Q: An arginine on a strand of the target, the co-chaperonin GroES from Pseudomonas putida, pairs with acidic side chains of a helical minibinder. I want to know how mutating that binder changes things.

The target is: MKLRPLHDRVVIRRSEEESKTAGGIVLPGSAAEKPNRGEVVAVGTGRILENGEVRALAVKVGDKVVFGPYSGSNTVKVDGEDLLVMAENEILAVIEG

The starting binder is: SYFMRRLRAILPTLKFILPLMEKMEKNGGSKEDEKLLKAAFKTLHRKVNVLVEDYPKNKDAKKAKKLAKRDDKDGVKEIMKLIKKMMQ

A model of the two together, with the target as the first chain:
């Protein structure tokens, strides 16, 4: 089963282990929570503008991303896997490289 | 309004960038911090560019884009002030 996001929505698989980086520095407010990083696994067709035109999303499948603190509440279970669904605007950074 | 929602949607990116820049100034930036900061500014630039494209006659959209292109802490702070002022 695949989850197909509509319009400006994206589907993200949350990263399992972020906290093992060198130094172990974790922001105090997030130490007990899952990291706000993941990989884009699906993208919507685009954002519908006020004039009716559709703008393609700035992220693509395979992008590694950082997303906002409210985005973790949009979890959907698909085939036993927890996936996140969020608007493109909730993505804070695309990690390259 | 739709514009205000779009402008407010930029705020989380700014709130991510500012503490990261301050951490890097205080503790020295790692290679990972530098990559993350570059990615965050690239995302900020994308969001303000789209905002101006969507609202080409809006003076605040143009101002936010100009400030974002500075790629510095002062520009980020000024955008945050702009958003805060408009919310009041």
């Amino acid at each position: 089963m695949k989850l197909r996001p509509l319009h400006d929505r994206v589907v993200i698989r949350r990263s399992e282990e972020e906290s093992k980086t060198a130094g172990g520095i974790v922001l105090p407010g997030s130490a007990a929570e899952k990291p706000n990083r993941g990989e884009v696994v699906a993208v919507g067709t685009g954002r519908i503008l006020e004039n009716g035109e559709v703008r393609a999303l700035a992220v693509k499948v395979g992008d590694k991303v950082v997303f906002g603190p409210y985005s973790g509440s949009n979890t959907v279970k698909v085939d036993g896997e927890d996936l996140l669904v969020m608007a493109e605007n909730e993505i804070l950074a695309v990690i390259e490289g | 309004s739709y514009f205000m929602r779009r402008l407010r949607a930029i705020l989380p990116t700014l709130k991510f960038i500012l503490p990261l820049m301050e951490k890097m100034e205080k503790n020295g930036g790692s290679k990972e911090d530098e990559k993350l900061l570059k990615a965050a500014f690239k995302t900020l630039h994308r969001k303000v560019n789209v905002l101006v494209e969507d609202y080409p006659k809006n003076k605040d959209a143009k101002k936010a884009k100009k400030l974002a292109k500075r790629d510095d802490k002062d520009g980020v702070k000024e955008i945050m002030k702009l958003i805060k002022k408009m919310m009041q």

How do they fit together?

A: Every structure and binding effect here is predicted by computation, not measured. That arginine is target Arg55, and it meets Glu53 and Asp54 on the binder's second helix. The same helix runs along target residues Asn89 to Glu96, while the first helix sets Phe16 against target Val66 and Leu92.

Q: Is Tyr2→Gln an improvement or a regression over the starting binder?

A: A predicted improvement, and it is carried forward. On the first helix, Tyr2 rests against target Glu50, which glutamine only grazes. A few contacts elsewhere disappear, and binder Arg6 comes near the like-charged target Arg55, so the contacts don't explain the gain.

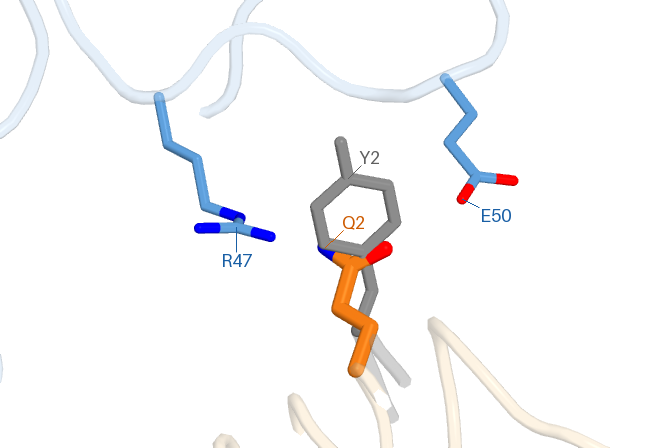
Tyr2→Gln near target Arg47 and Glu50, with the old side chain gray, the new one orange and target residues blue. Throughout, dashed lines are the polar contacts of just the one model drawn; some don't hold up in repeat predictions, and the text doesn't count them.

Q: Would you expect Lys15→His with Asp54→Ala to improve, impair or maintain binding?

A: Likely impair it, severely. Binder Lys15 has no stable partner on the target, whereas Asp54 forms a salt bridge with target Arg55. With both changed, the binder cannot be placed reliably. Losing the bridge is a plausible cause, but this candidate doesn't separate the mutations.

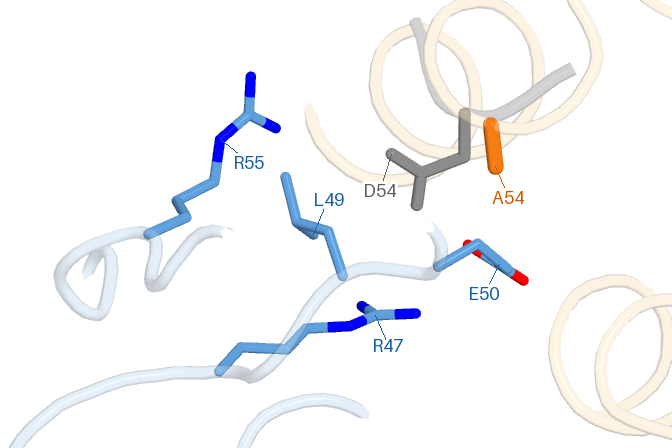
Asp54→Ala with target Arg47, Leu49, Glu50 and Arg55.

Q: Does Ala39→Tyr undermine what the best design so far does well?

A: Yes, predicted binding suffers greatly. Ala39, on the second helix, lightly brushes target Ala93 and Val94, and with tyrosine no dependable complex emerges. The helix probably lies too close to that strand to admit a ring.

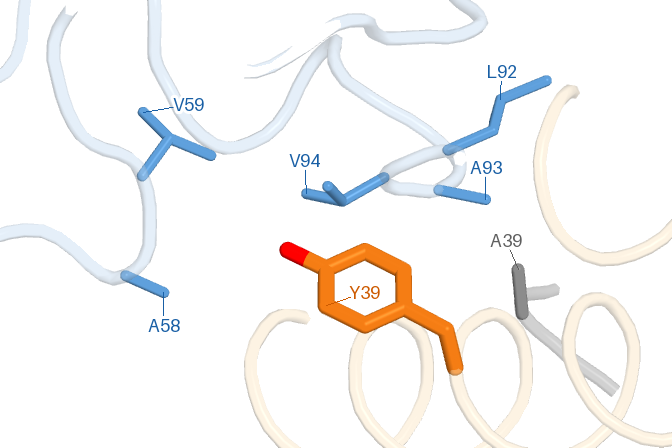
Ala39→Tyr with target Ala58, Val59, Leu92, Ala93 and Val94.

Q: Suppose Gln2→Trp and Lys15→Trp go in together. Is binding predicted to drop?

A: Yes, steeply. Both sit on the first helix, where Gln2 just reaches target Glu50 and Lys15 makes no lasting contact. The bulky replacements leave the binder's placement uncertain, so there are no contacts to show which is responsible.

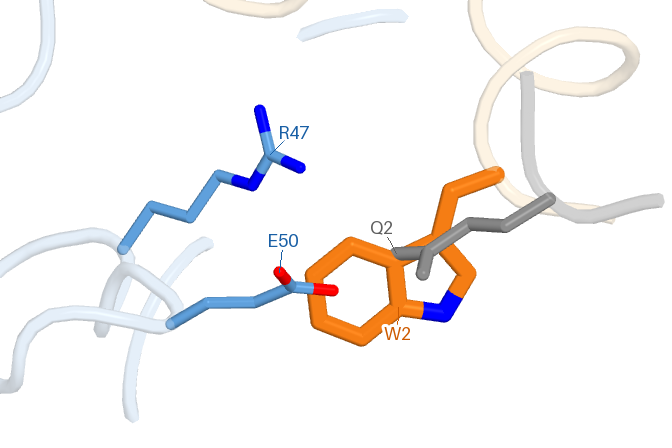
Gln2→Trp beside target Arg47 and Glu50.

Q: Does Ala9→Asn retain, exceed or fall short of the binding of the best design so far?

A: It is predicted to fall far short. Ala9, on the first helix, skims target Asn89, and the asparagine candidate finds no convincing fit. A larger, polar side chain may be hard to accommodate there.

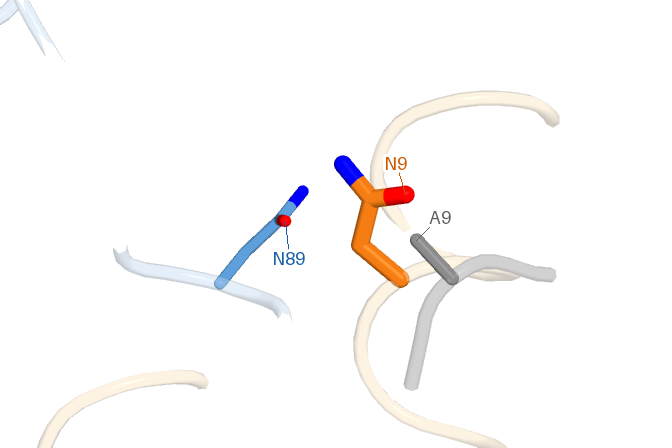
Ala9→Asn beside target Asn89.

Q: Does Lys42→Arg outperform the best design so far?

A: No, it is predicted to underperform. Lys42, on the second helix, makes a salt bridge with target Glu96. Arginine keeps the charge, yet the bound arrangement becomes uncertain, which suggests that side-chain shape matters too.

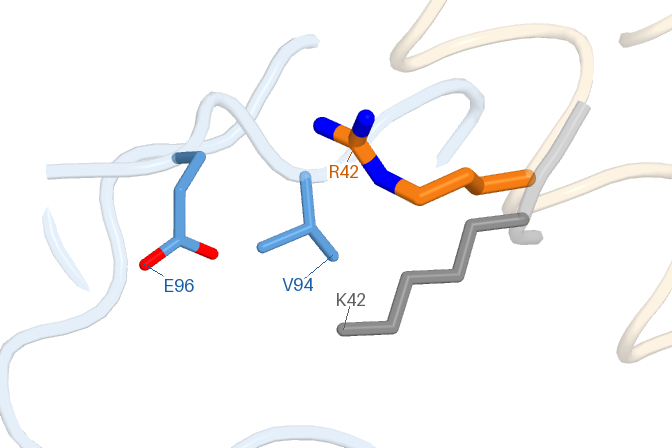
Lys42→Arg with target Val94 and Glu96.

Q: For binding, is Thr13→Asn a step forward or back?

A: A predicted step forward, and it joins Gln2 in the best design so far. Thr13, on the first helix, hardly reaches target Ile91 and Leu92, while asparagine settles against Leu92. That closer fit may explain the gain, although the salt bridge from binder Glu32 to target Arg37 drops out.

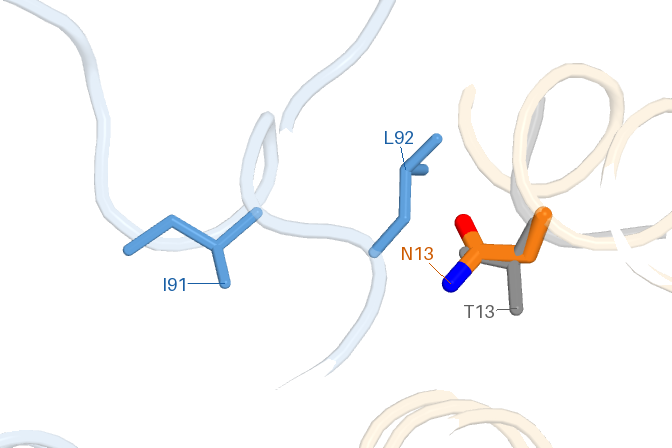
Thr13→Asn with target Ile91 and Leu92.

Q: What is your estimate for Asp54→Trp: better, worse or unchanged binding?

A: Likely much worse. Tryptophan lies against target Arg47 and Leu49 but gives up the salt bridge to target Arg55. Together with the earlier alanine candidate, this suggests that the position needs its negative charge, and that added packing is no substitute.

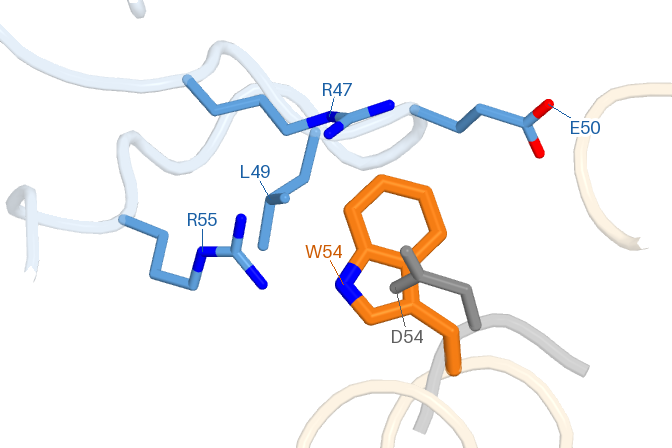
Asp54→Trp among target Arg47, Leu49, Glu50 and Arg55.

Q: Does Lys47→Asn weaken the hold of the best design so far?

A: Yes, drastically, by prediction. From the second helix, Lys47 leans on target Asn89 and hydrogen-bonds to the backbone of target Asn89 and Ile91. With asparagine the binder has no trustworthy placement. Presumably the shorter, neutral side chain cannot reach those backbone oxygens as lysine's amino group does.

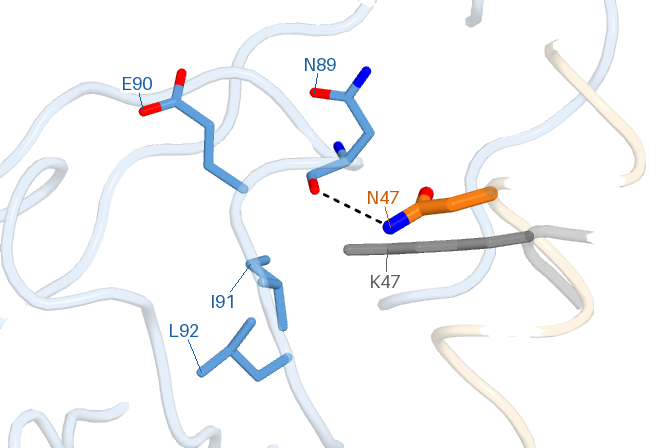
Lys47→Asn with target Asn89, Glu90, Ile91 and Leu92.

Q: If Pro12→Ala is introduced, is binding predicted to fall?

A: No, it is predicted to rise, and Ala12 is kept alongside Gln2 and Asn13. Both proline and alanine only graze target Leu92, but other binder residues gain contacts. Asn13 hydrogen-bonds to the backbone of target Leu92, Ala9 nestles against target Asn89, and Gln2 hydrogen-bonds to target Arg47. Proline disrupts helical hydrogen bonding, so removing it may let the first helix sit better.

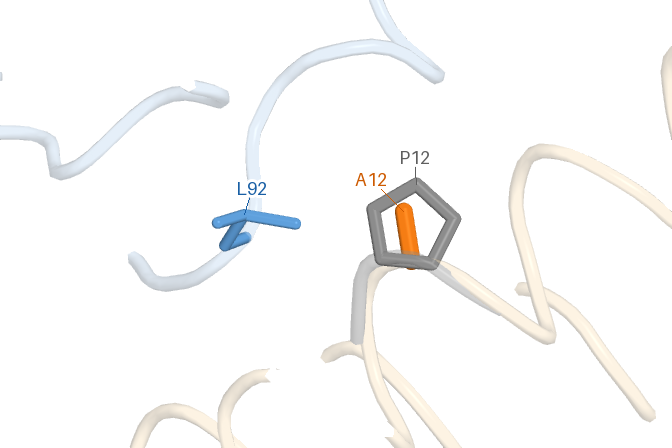
Pro12→Ala beside target Leu92.

Q: Does Glu32→Gln match, exceed or trail the best design so far?

A: It matches it in predicted binding and is not adopted. Glu32, on the second helix, is again paired with target Arg37 in the best design so far, and glutamine holds no steady contact. That salt bridge comes and goes, and seems to add little.

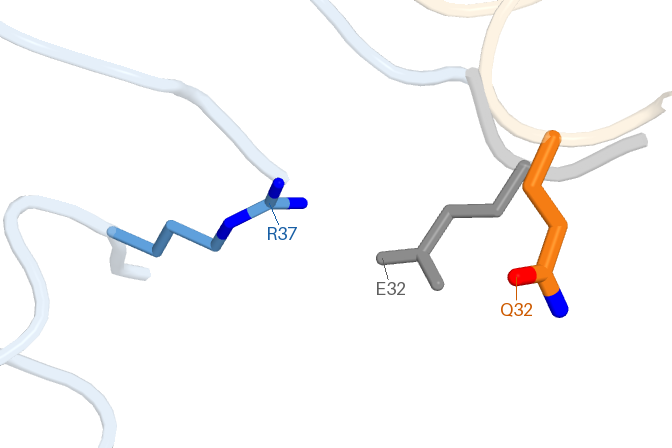
Glu32→Gln beside target Arg37.

Q: Does the Lys35→Asn candidate bind better than the best design so far?

A: No, they are predicted to perform alike, so Lys35 stays. This second-helix lysine hydrogen-bonds to the backbone of target Glu96, while asparagine has no regular partner. The bond, close to the end of the target chain, appears dispensable.

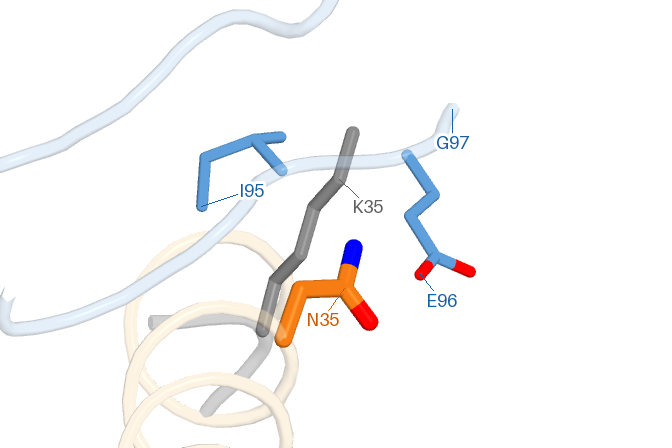
Lys35→Asn with target Ile95, Glu96 and Gly97.

Q: Is Asn13→Ala with Arg46→Val an improvement or a regression?

A: A large predicted regression. Ala13 loses the hydrogen bond to the backbone of target Leu92 and most of the packing there. On the second helix, Val46 still meets target Ala58, but lacks arginine's salt bridge to target Glu88 and its hydrogen bond to the backbone of target Ala56. Other contacts shift both ways, and either mutation could be responsible.

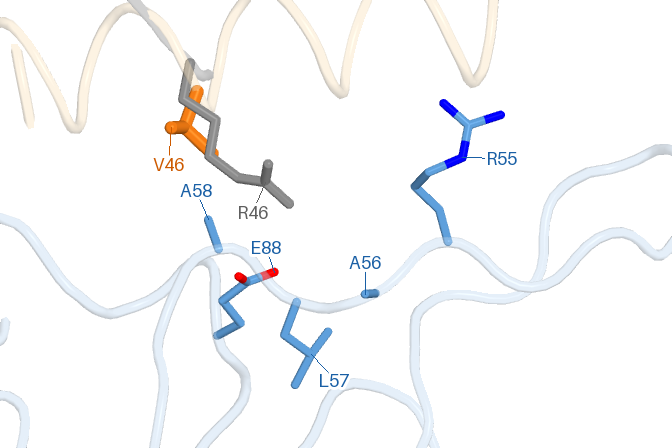
Arg46→Val with target Arg55, Ala56, Leu57, Ala58 and Glu88.

Q: Would Arg6→Trp improve, impair or maintain binding?

A: Likely maintain it, and it is not kept. Arg6, on the first helix, sits near the positive charges of target Arg47 and Arg55. Tryptophan removes that like-charge pairing and rests on target Asn89. Both changes look helpful, so the contacts don't explain the level result.

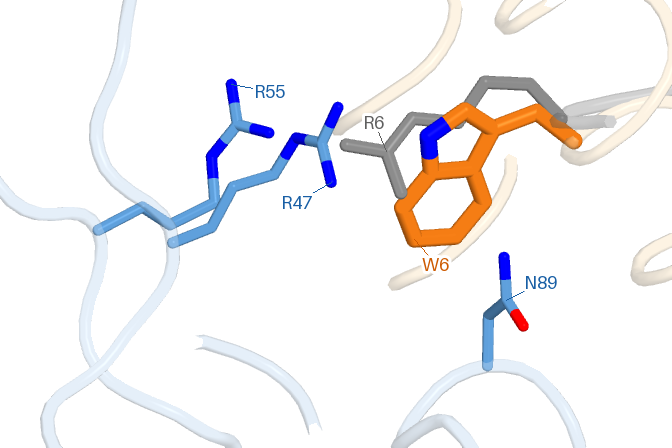
Arg6→Trp with target Arg47, Arg55 and Asn89.

Q: Does Glu32→Tyr undercut the best design so far?

A: No, it is predicted to keep pace, and Glu32 remains. Tyrosine trades the salt bridge with target Arg37 for a hydrogen bond, and lies against target Ile95. With glutamate, glutamine and tyrosine faring alike, the position looks tolerant.

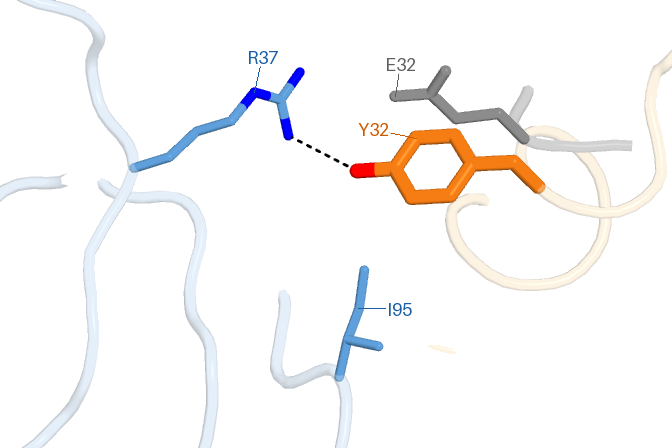
Glu32→Tyr with target Arg37 and Ile95.

Q: Assume Arg5→Met is made. Is binding expected to drop?

A: No, it is expected to stay level, and the mutation is set aside. Arg5, on the first helix, lies near the like-charged target Arg47, while methionine just brushes target Asn89. Removing this positive charge alone seems to make little difference.

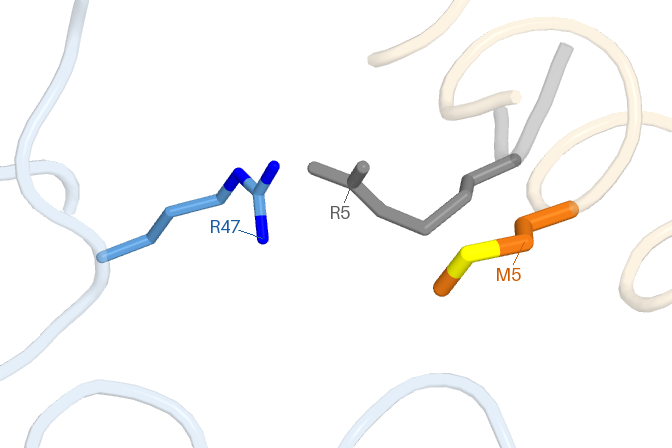
Arg5→Met beside target Arg47.

Q: Does Arg46→Phe retain, exceed or fall short of the binding of the best design so far?

A: It falls short in the prediction. Phenylalanine presses against target Ala58 and Glu88, but cannot make arginine's salt bridge to Glu88 or its hydrogen bond to target Ala56. The valine candidate lacks these too, and both lose the bond from binder Gln2 to target Arg47. Hydrophobic packing alone appears insufficient here.

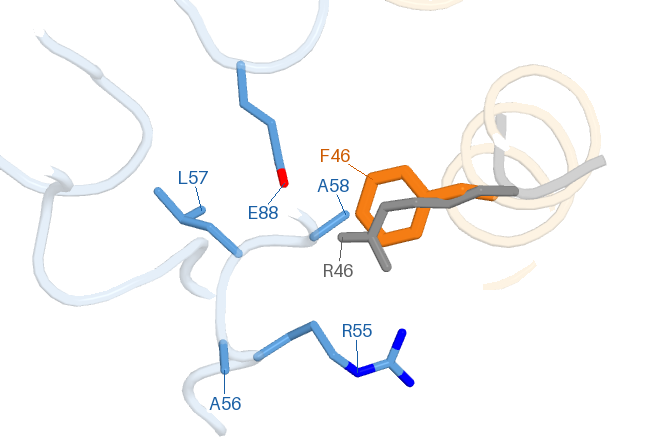
Arg46→Phe with target Arg55, Ala56, Leu57, Ala58 and Glu88.

Q: Does Arg5→Glu with Arg6→Glu outperform the best design so far?

A: Yes, it is predicted to, and both are kept. Glu5 forms a salt bridge with target Arg47, and Glu6 lies at the fringe of target Arg47 and Arg55, where positive charges previously faced each other. Binder Gln2 leaves target Arg47 to rest on target Leu49 and make backbone hydrogen bonds with target Glu50. Binder Leu36 loses its packing with target Ile95, and binder Arg46 its bond to target Ala56.

Since the single neutral replacements change little, attraction between opposite charges may be what helps, though neither glutamate can be credited alone.

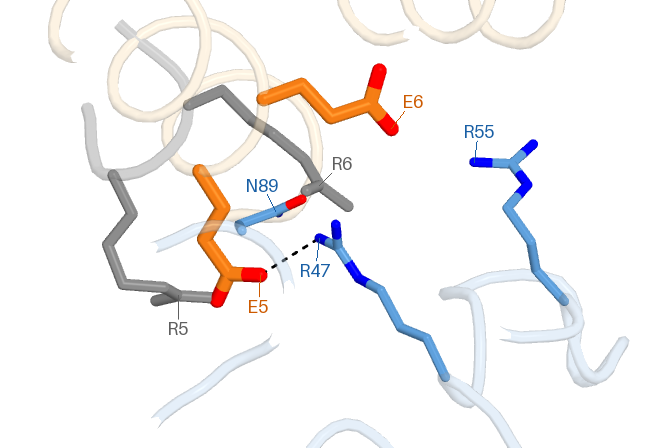
Arg5→Glu and Arg6→Glu with target Arg47, Arg55 and Asn89.

Q: Which design comes out best overall?

A: The one carrying Tyr2→Gln, Arg5→Glu, Arg6→Glu, Pro12→Ala and Thr13→Asn. Its predicted binding is far better than the starting binder's, and its interface is modelled with confidence.

Its sequence is: SQFMEELRAILANLKFILPLMEKMEKNGGSKEDEKLLKAAFKTLHRKVNVLVEDYPKNKDAKKAKKLAKRDDKDGVKEIMKLIKKMMQ

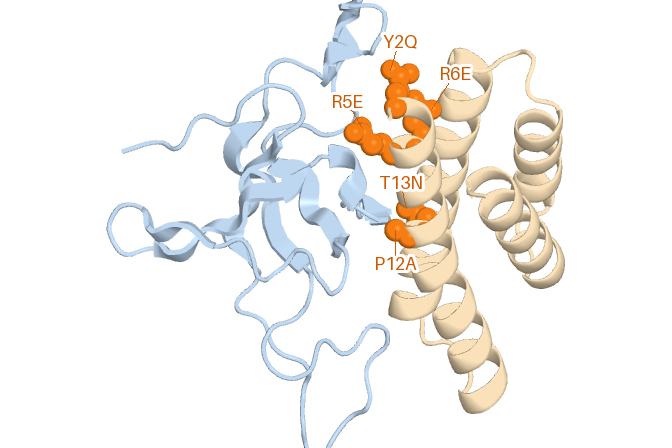
The whole final complex, with the target pale blue, the binder pale orange and side chains that differ from the start as orange spheres.

Q: What does this target want from a binder?

A: The predictions favor acidic side chains facing its arginines, with binder Asp54 at target Arg55 and binder Glu5 at target Arg47. They also favor polar groups that reach the target's backbone: binder Lys47 for target Asn89 and Ile91, and binder Asn13 for target Leu92. Binder Gln2 suits the area around target Leu49 and Glu50. Binder Thr43 and Phe16 also meet target Leu92, though no candidate tests them.

On the binder, lysine is preferred to arginine at 42, and alanine to proline at 12. Arginine fares better than a hydrophobic residue at 46, although only its packing with target Ala58 persists in the final model. Positions 32 and 35 appear forgiving.

The predictions argue against enlarging binder Ala9 or Ala39, shortening binder Lys47, or trading the charge of binder Asp54 for hydrophobic bulk.